Interviewer: The target is an unannotated protein from an Actinomycetes bacterium, possibly just one domain of it.

Target sequence: MIGAQFADANLSSSYFFMADLTGASLVRSNLSNANLQQTLLSGADLTGANLSGSYAYGSDLSAATLRSVNLANANMQNVNFSQADMTGANTSGAYFFGSTWMNTTCPNGVAISTECPV

Starting minibinder: SKLVFIMKFKSKEVMLEAFEKLEESIENDEEIKEFKPKIDYDPNNLIEIIVSPPEGMSEEEGHAVMINWMIDFLAENSDLSSQMTEFQVYPEDN

Computed backbone of the complex, before any changes:
Amino acid sequence: MIGAQFADANLSSSYFFMADLTGASLVRSNLSNANLQQTLLSGADLTGANLSGSYAYGSDLSAATLRSVNLANANMQNVNFSQADMTGANTSGAYFFGSTWMNTTCPNGVAISTECPV
Amino acid sequence: SKLVFIMKFKSKEVMLEAFEKLEESIENDEEIKEFKPKIDYDPNNLIEIIVSPPEGMSEEEGHAVMINWMIDFLAENSDLSSQMTEFQVYPEDN
Repeated sequence: MIGAQFADANLSSSYFFMADLTGASLVRSNLSNANLQQTLLSGADLTGANLSGSYAYGSDLSAATLRSVNLANANMQNVNFSQADMTGANTSGAYFFGSTWMNTTCPNGVAISTECPV
Repeated sequence: SKLVFIMKFKSKEVMLEAFEKLEESIENDEEIKEFKPKIDYDPNNLIEIIVSPPEGMSEEEGHAVMINWMIDFLAENSDLSSQMTEFQVYPEDN
């Protein structure tokens, strides 16, 4: 299934509460300060995207590609990161309490099934 | 509260094509018409859509319906959405 195409788009501060972005291309998009609460992002490609300061509480990022994503100061609490690839992600100041880690590739490039060292 | 969509495109030609397809999609969707969508564009290749949840529907439910409708539209029209440079959606109180 081809998802929505947002590559290179400026989405900053947008309200995506409960949106279904499953499989979307968000490559190099700007999602800084966006409301991503309870957003479905399973299988989405966020390579190089900027999620700094975003609020993603309760979102589903399972199997998402998060390579080189900027998560600085993002609220990533209660997020499903199962099977996500976070290689090279910037997690400075981000909150991950309550998140699910199953077969996740951590920012350091190592796959684990426990909380990533961030 | 109302929900506002702002979409900017790479060119006037792409924006006008997207505008026409949005109008057609709204006209053919009786559920979306209940949101009383107001659609317009301007010389900066920008489309604005303003919608209001229908009476009896909560704001949260109405916002989710319209956001997901727009996401589906963009996925179905990937040739247009790939040429979009800005996409903003936000609730507007009042």

Designer: All structures and outcomes here are computed, with a model's judgment of the interface standing in for measurement.

Interviewer: What does E60M do, in the binder's third helix?

Designer: Predicted binding is about the same, so the starting design remains our reference. Glutamate and methionine both rest against the target's F17 and M18. The binder's I71 gains contact with target A19 and D20, to no clear benefit.

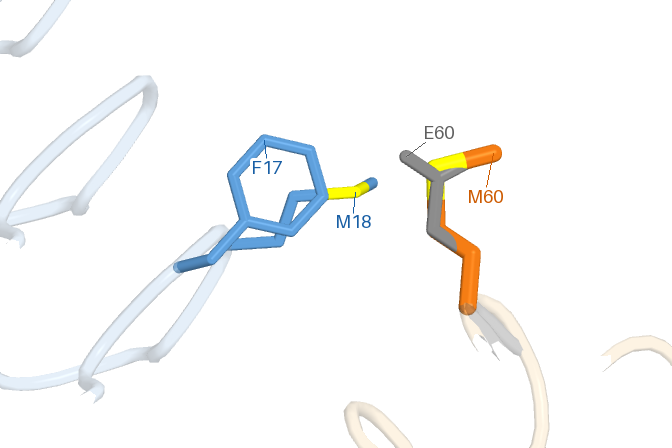
Mutation E60M beside target F17 and M18, with the old side chain gray, the new one orange and target residues blue. Only one of the repeated predictions is pictured each time, with dashes for its possible hydrogen bonds; a bond that most other predictions lack is treated as absent in the text.

Interviewer: And Q88N, in the fourth strand?

Designer: It is predicted to weaken binding, and we keep glutamine. Q88 hydrogen-bonds to target S14 and the backbone of N10 and S12. Asparagine, one carbon shorter, retains only the S14 bond, probably for lack of reach. The binder's V89 also loses contact with target F16.

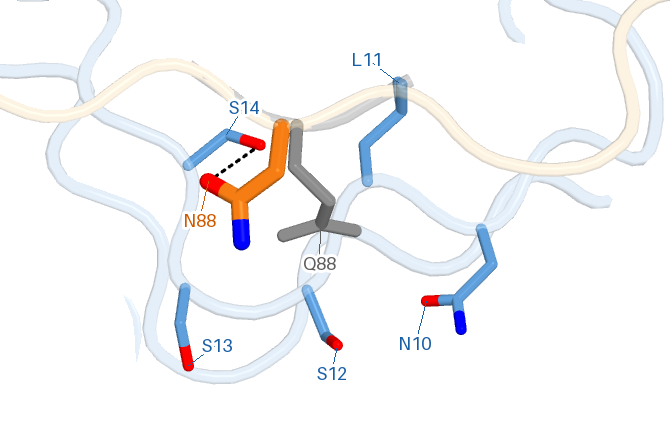
Mutation Q88N with target residues N10 through S14.

Interviewer: How does N68E/I71A/M84V fare?

Designer: It is far less likely to bind, by the model, which cannot place it reliably. In the reference, N68 hydrogen-bonds to the backbone of target D20, I71 meets target L21, and loop residue M84 meets target F6. Shrinking two hydrophobic side chains and putting an acid near an aspartate could each hurt, but I can't separate them.

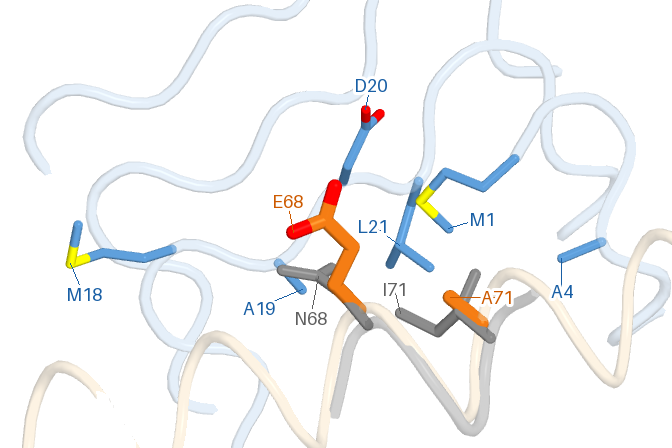
Mutations I71A and N68E near target A19, D20 and L21.

Interviewer: What about Y90I, in the fourth strand?

Designer: The modelled interface improves, making this the new reference. The tyrosine only grazes target Y15, and isoleucine makes no lasting target contact, although the binder's I71 now touches target D20. The contacts hardly explain the gain. Isoleucine favors β-strands, so it may steady this one.

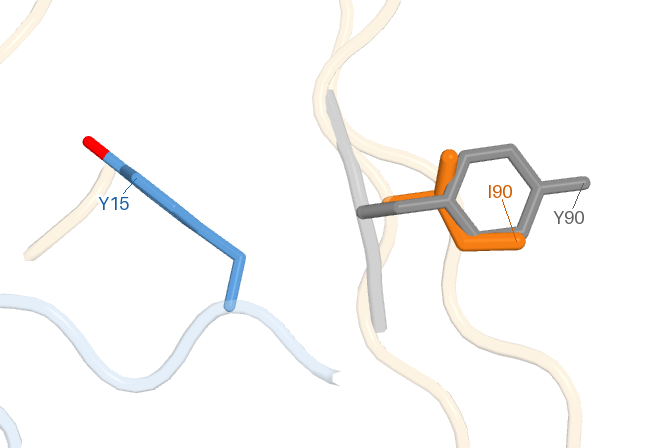
Mutation Y90I near target Y15.

Interviewer: Suppose we add E60W/V89R?

Designer: That is expected to be a weaker binder, so the reference stays. Position 60 touches target F17 either way. V89 makes backbone hydrogen bonds to target S14 and Y15 and nestles against Y15 and F16, whereas arginine keeps only contact with Y15. The third helix also trades contacts: H63 gains target F17 and M18, while I67, N68 and I71 each lose a partner. I suspect disrupted strand pairing, though neither mutation is isolated.

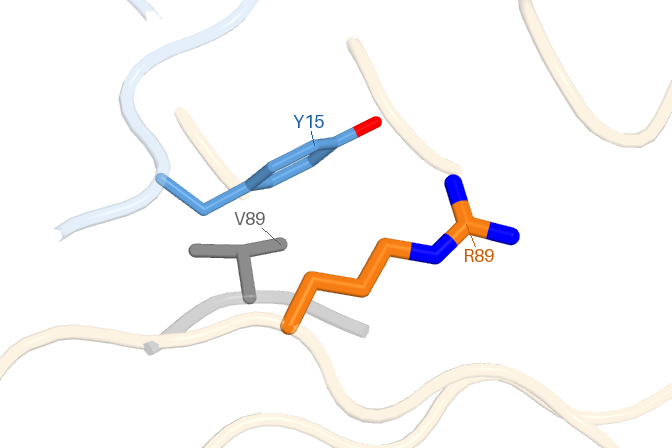
Mutation V89R beside target Y15, with the old binder laid onto the new pose.

Interviewer: And I67R/I71M/Q88N?

Designer: This is computed to be highly unfavorable, with no dependable binding arrangement. I67 normally lies against target Y15 and A19, a largely nonpolar patch that probably suits a charge poorly. But the variant also replaces I71, beside target D20 and L21, and includes Q88N, already unfavorable alone in the model.

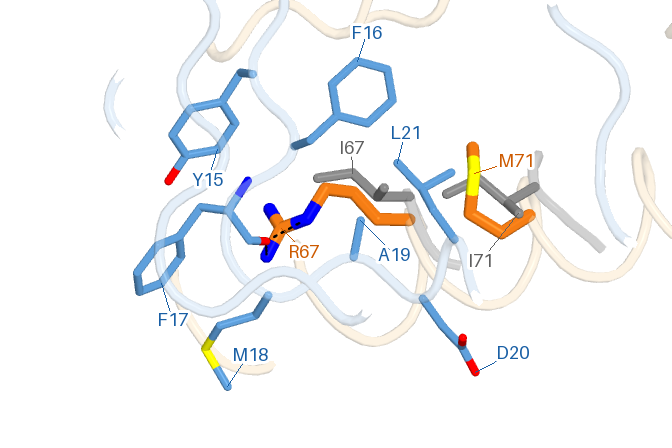
Mutations I67R and I71M near target Y15, A19, D20 and L21.

Interviewer: What happens with A75P/S81A/F87M?

Designer: The modelled interface deteriorates sharply, leaving the binder's placement uncertain. In the reference, helix residue A75 sits against target G3 and A4, and S81 just brushes target Q5. Strand residue F87 contacts target F6, L11 and F16 while its backbone bonds to N10 and S14. Proline may distort the helix, and methionine may fill the ring's space poorly.

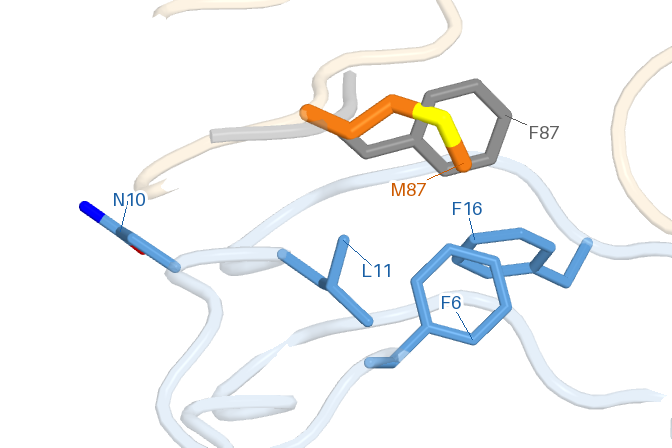
Mutation F87M among target F6, N10, L11 and F16.

Interviewer: How about I67D/S78E/V89A?

Designer: It is expected to be a much weaker binder, and no convincing complex emerges. S78 scarcely reaches target Q5, but I67 and V89 both touch target Y15. Making one charged and the other smaller plausibly strips hydrophobic cover from that ring.

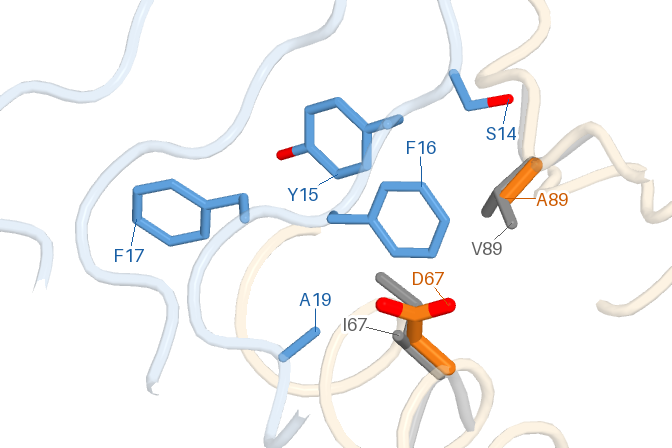
Mutations V89A and I67D near target Y15, F16 and A19.

Interviewer: And the pair I67K/F87V?

Designer: Predicted binding falls steeply, and the model finds no trustworthy orientation. Lysine brings charge to the spot by target Y15 and A19, while valine may be too short to span target F6, L11 and F16. Either could be responsible. The Y90I design remains the reference.

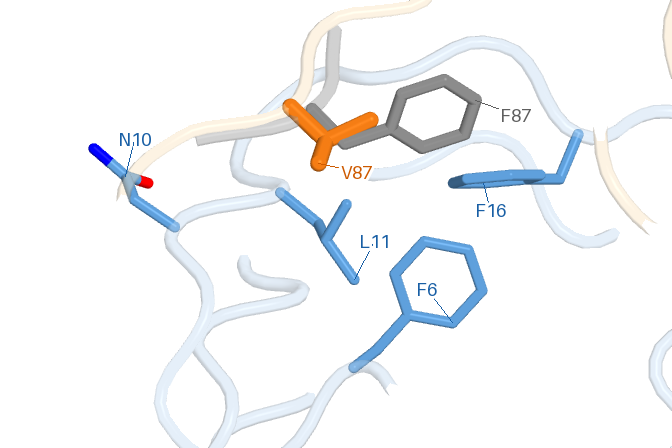
Mutation F87V with target F6, N10, L11 and F16.

Interviewer: What does I6D/Q88H give?

Designer: A variant more likely to bind, by the model, and it becomes the reference. Q88 was hydrogen-bonding to target S14 and the N10 backbone. Histidine instead lies against target N10 and L11 and bonds to the S12 backbone, so its flat, polar ring may suit this loop. Position 6, in the binder's first strand, has no persistent target contact before or after, but an indirect contribution remains possible.

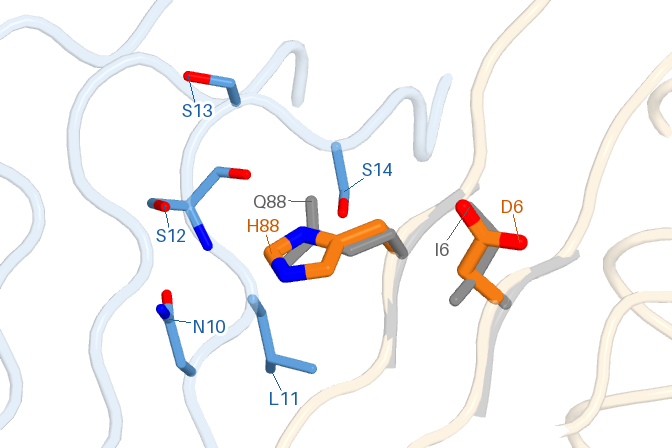
Mutations Q88H and I6D, with target N10 through S14.

Interviewer: What about S1G, at the binder's N-terminus?

Designer: The prediction barely moves, and we keep serine. Neither residue engages the target.

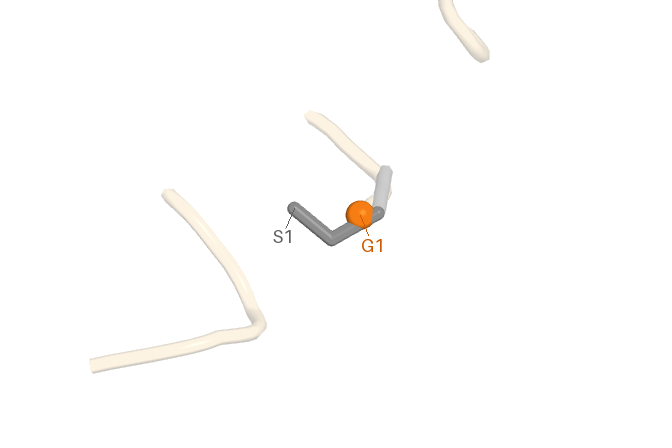
Mutation S1G, with no target residue close enough to draw.

Interviewer: And E55S/S82K/V89I?

Designer: Together they are predicted to strengthen binding, and the reference takes all three. Loop position 55 stays out of contact. In the fourth helix, K82 rests against target Q5, which serine only skimmed, and S81 gains a hydrogen bond to the Q5 backbone. I89 preserves valine's backbone bonds and its contacts with target Y15 and F16, while the binder's L3 now reaches Y15 too. The longer side chains may give a snugger fit, but the credit belongs to the set.

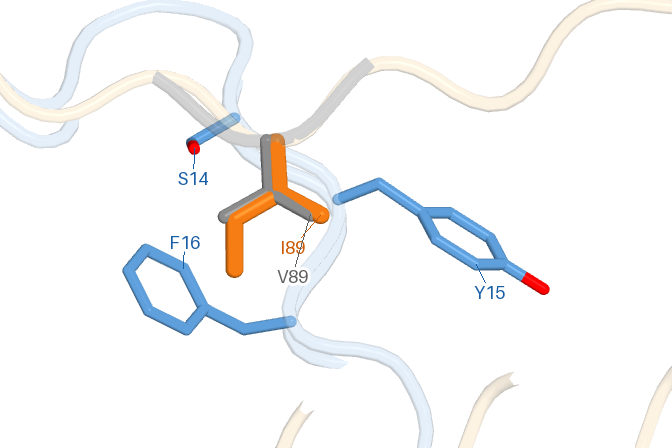
Mutation V89I beside target S14, Y15 and F16.

Interviewer: What does F87L do alone?

Designer: It is computed to be about neutral, so phenylalanine stays. Leucine keeps the backbone bonds and still meets target F6 and L11, though not F16. The binder's N68 also loses contact with target A19, and H88 with target L11. Apparently an aromatic ring is not essential here.

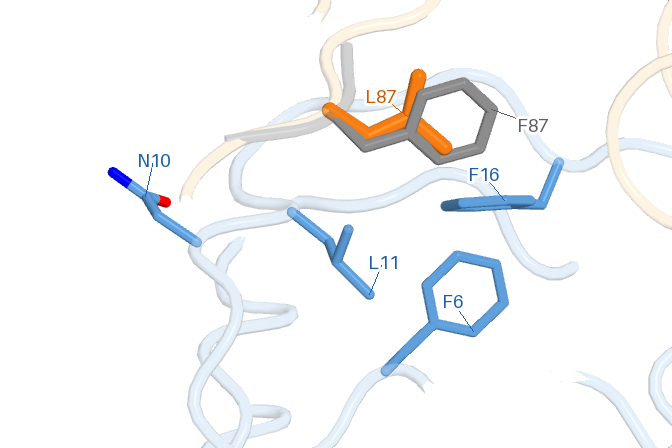
Mutation F87L among target F6, N10, L11 and F16.

Interviewer: And E76S, in the third helix?

Designer: Expected binding is essentially unchanged, as is the reference. Neither side chain holds a contact with the target, which probably explains the tolerance.

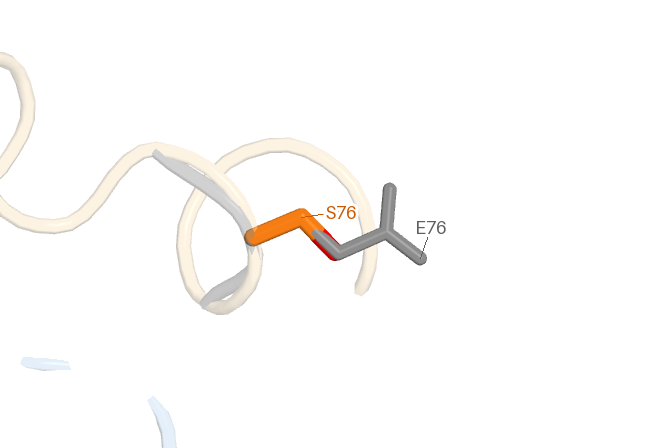
Mutation E76S, with no target residue within drawing range.

Interviewer: How does S81V/F87Y turn out?

Designer: The modelled interface deteriorates badly. V81 touches target F6 but gives up serine's hydrogen bond to the Q5 backbone. Y87 keeps its backbone bonds and its contacts with target L11 and F16, but loses F6. The binder's K82 also leaves target Q5, and T85 loses its backbone bond with target N10. Tyrosine's hydroxyl may fit this nonpolar cluster poorly, though losing the serine could matter as much.

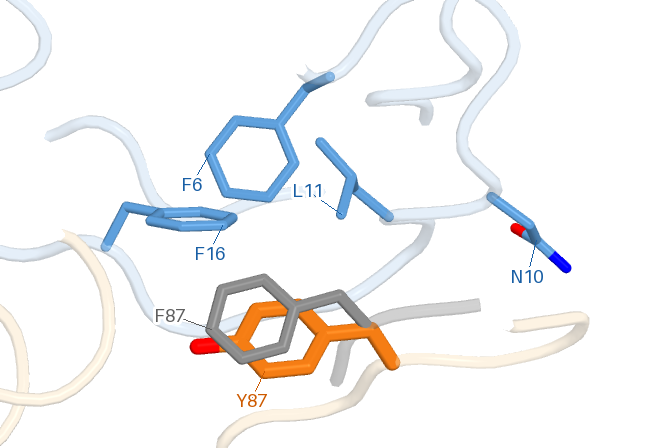
Mutation F87Y with target F6, N10, L11 and F16.

Interviewer: What about A64R/F87L/E92M?

Designer: The model sees little difference, and the reference stands. In the third helix, R64 leans on target M18, which alanine hardly reached. L87 this time keeps phenylalanine's contacts, including target F16, although H88 again loses target L11. Position 92 remains unengaged. An added contact does not guarantee a better prediction.

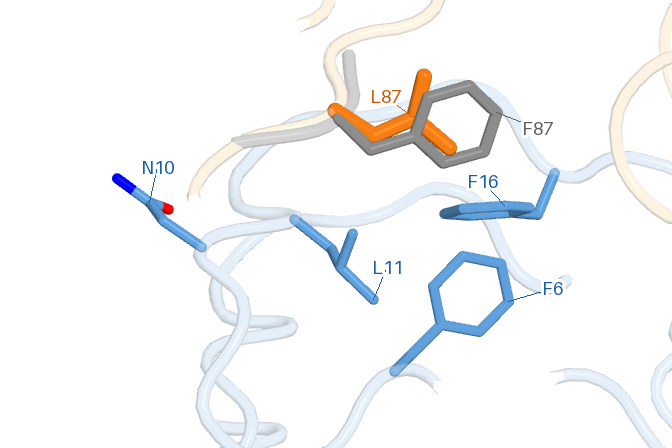
Mutation F87L, from A64R/F87L/E92M, beside target F6, N10, L11 and F16.

Interviewer: And I71F by itself?

Designer: It is far less likely to bind, by the model, which no longer settles on a reliable complex. Isoleucine fits against target A19 and L21. Phenylalanine is hydrophobic too, so shape is the likely problem. The variants containing alanine or methionine here also fare poorly, consistent with a demanding fit, although they carry other mutations.

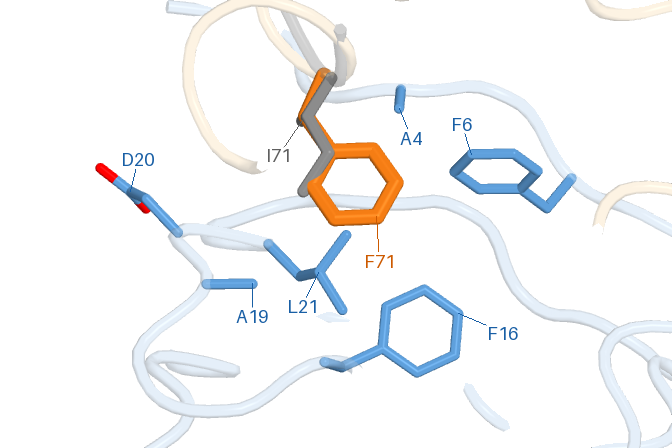
Mutation I71F near target F6, F16, A19 and L21.

Interviewer: What comes of K36E/S52V/D93P?

Designer: Predicted binding holds roughly level, and we don't adopt them. All three are binder loop positions without sustained target contact before or after.

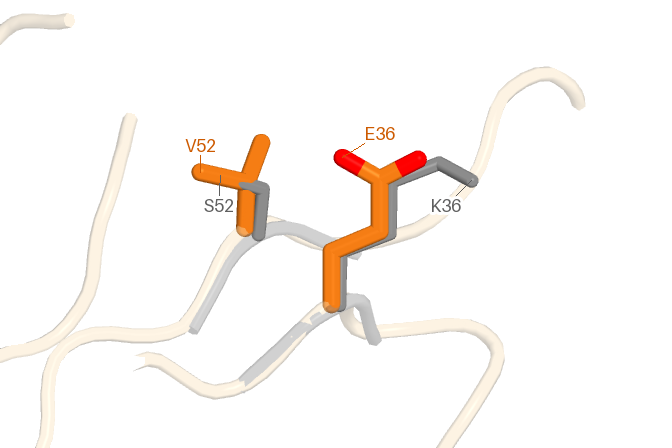
Mutations K36E and S52V, with no target residue near enough to show.

Interviewer: And F87H/I89R?

Designer: The pair is computed to be strongly unfavorable, with no credible placement on the target. F87 and I89 share target F16 and between them cover F6, L11 and Y15. Polar histidine and charged arginine probably suit that hydrophobic surface poorly, though their separate effects are unknown.

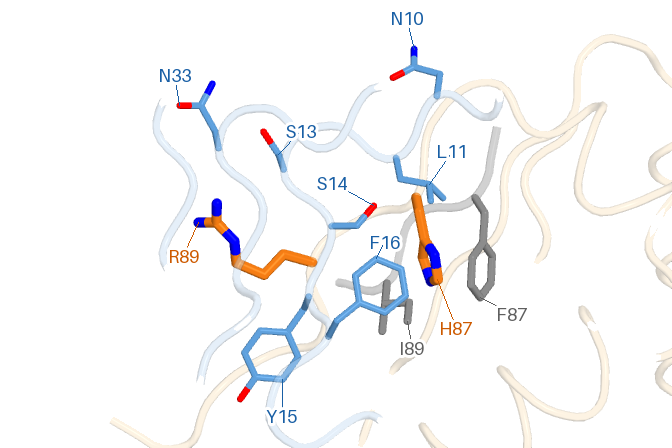
Mutations F87H and I89R near target N10, L11, S14, Y15 and F16.

Interviewer: Which design is best overall?

Designer: The one carrying I6D/E55S/S82K/Q88H/V89I/Y90I. It is expected to be a much stronger binder than the start, and its interface is confidently predicted.

Final sequence: SKLVFDMKFKSKEVMLEAFEKLEESIENDEEIKEFKPKIDYDPNNLIEIIVSPPSGMSEEEGHAVMINWMIDFLAENSDLSKQMTEFHIIPEDN

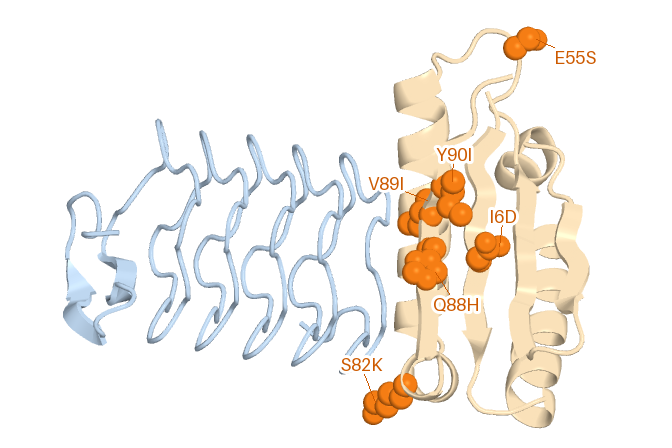
The final complex, with the target pale blue, the binder pale orange and side chains that differ from the start as orange spheres.

Interviewer: So what does this target want from a binder?

Designer: The predictions favor a strand that pairs with the target's loop, with binder positions 85, 87 and 89 making backbone bonds to target N10, S14 and Y15. They favor phenylalanine or leucine at 87 and isoleucine or valine at 89, covering target F6, L11, Y15 and F16. Position 88 seems to need a polar side chain that reaches target N10 to S12, such as histidine or glutamine, and isoleucine is preferred to tyrosine at 90.

Alongside, the best model has binder I67 and I71 against target Y15, A19 and L21, with N68 bonding to the target backbone. The binder's L74 and M84 cover target F6, while S81 and K82 engage target Q5.

The predictions argue against asparagine at 88 and phenylalanine at 71. Less directly, since the evidence comes from combined mutations, they discourage charge at 67 or 89, polar groups at 87, proline at 75, and shrinking the central hydrophobic side chains.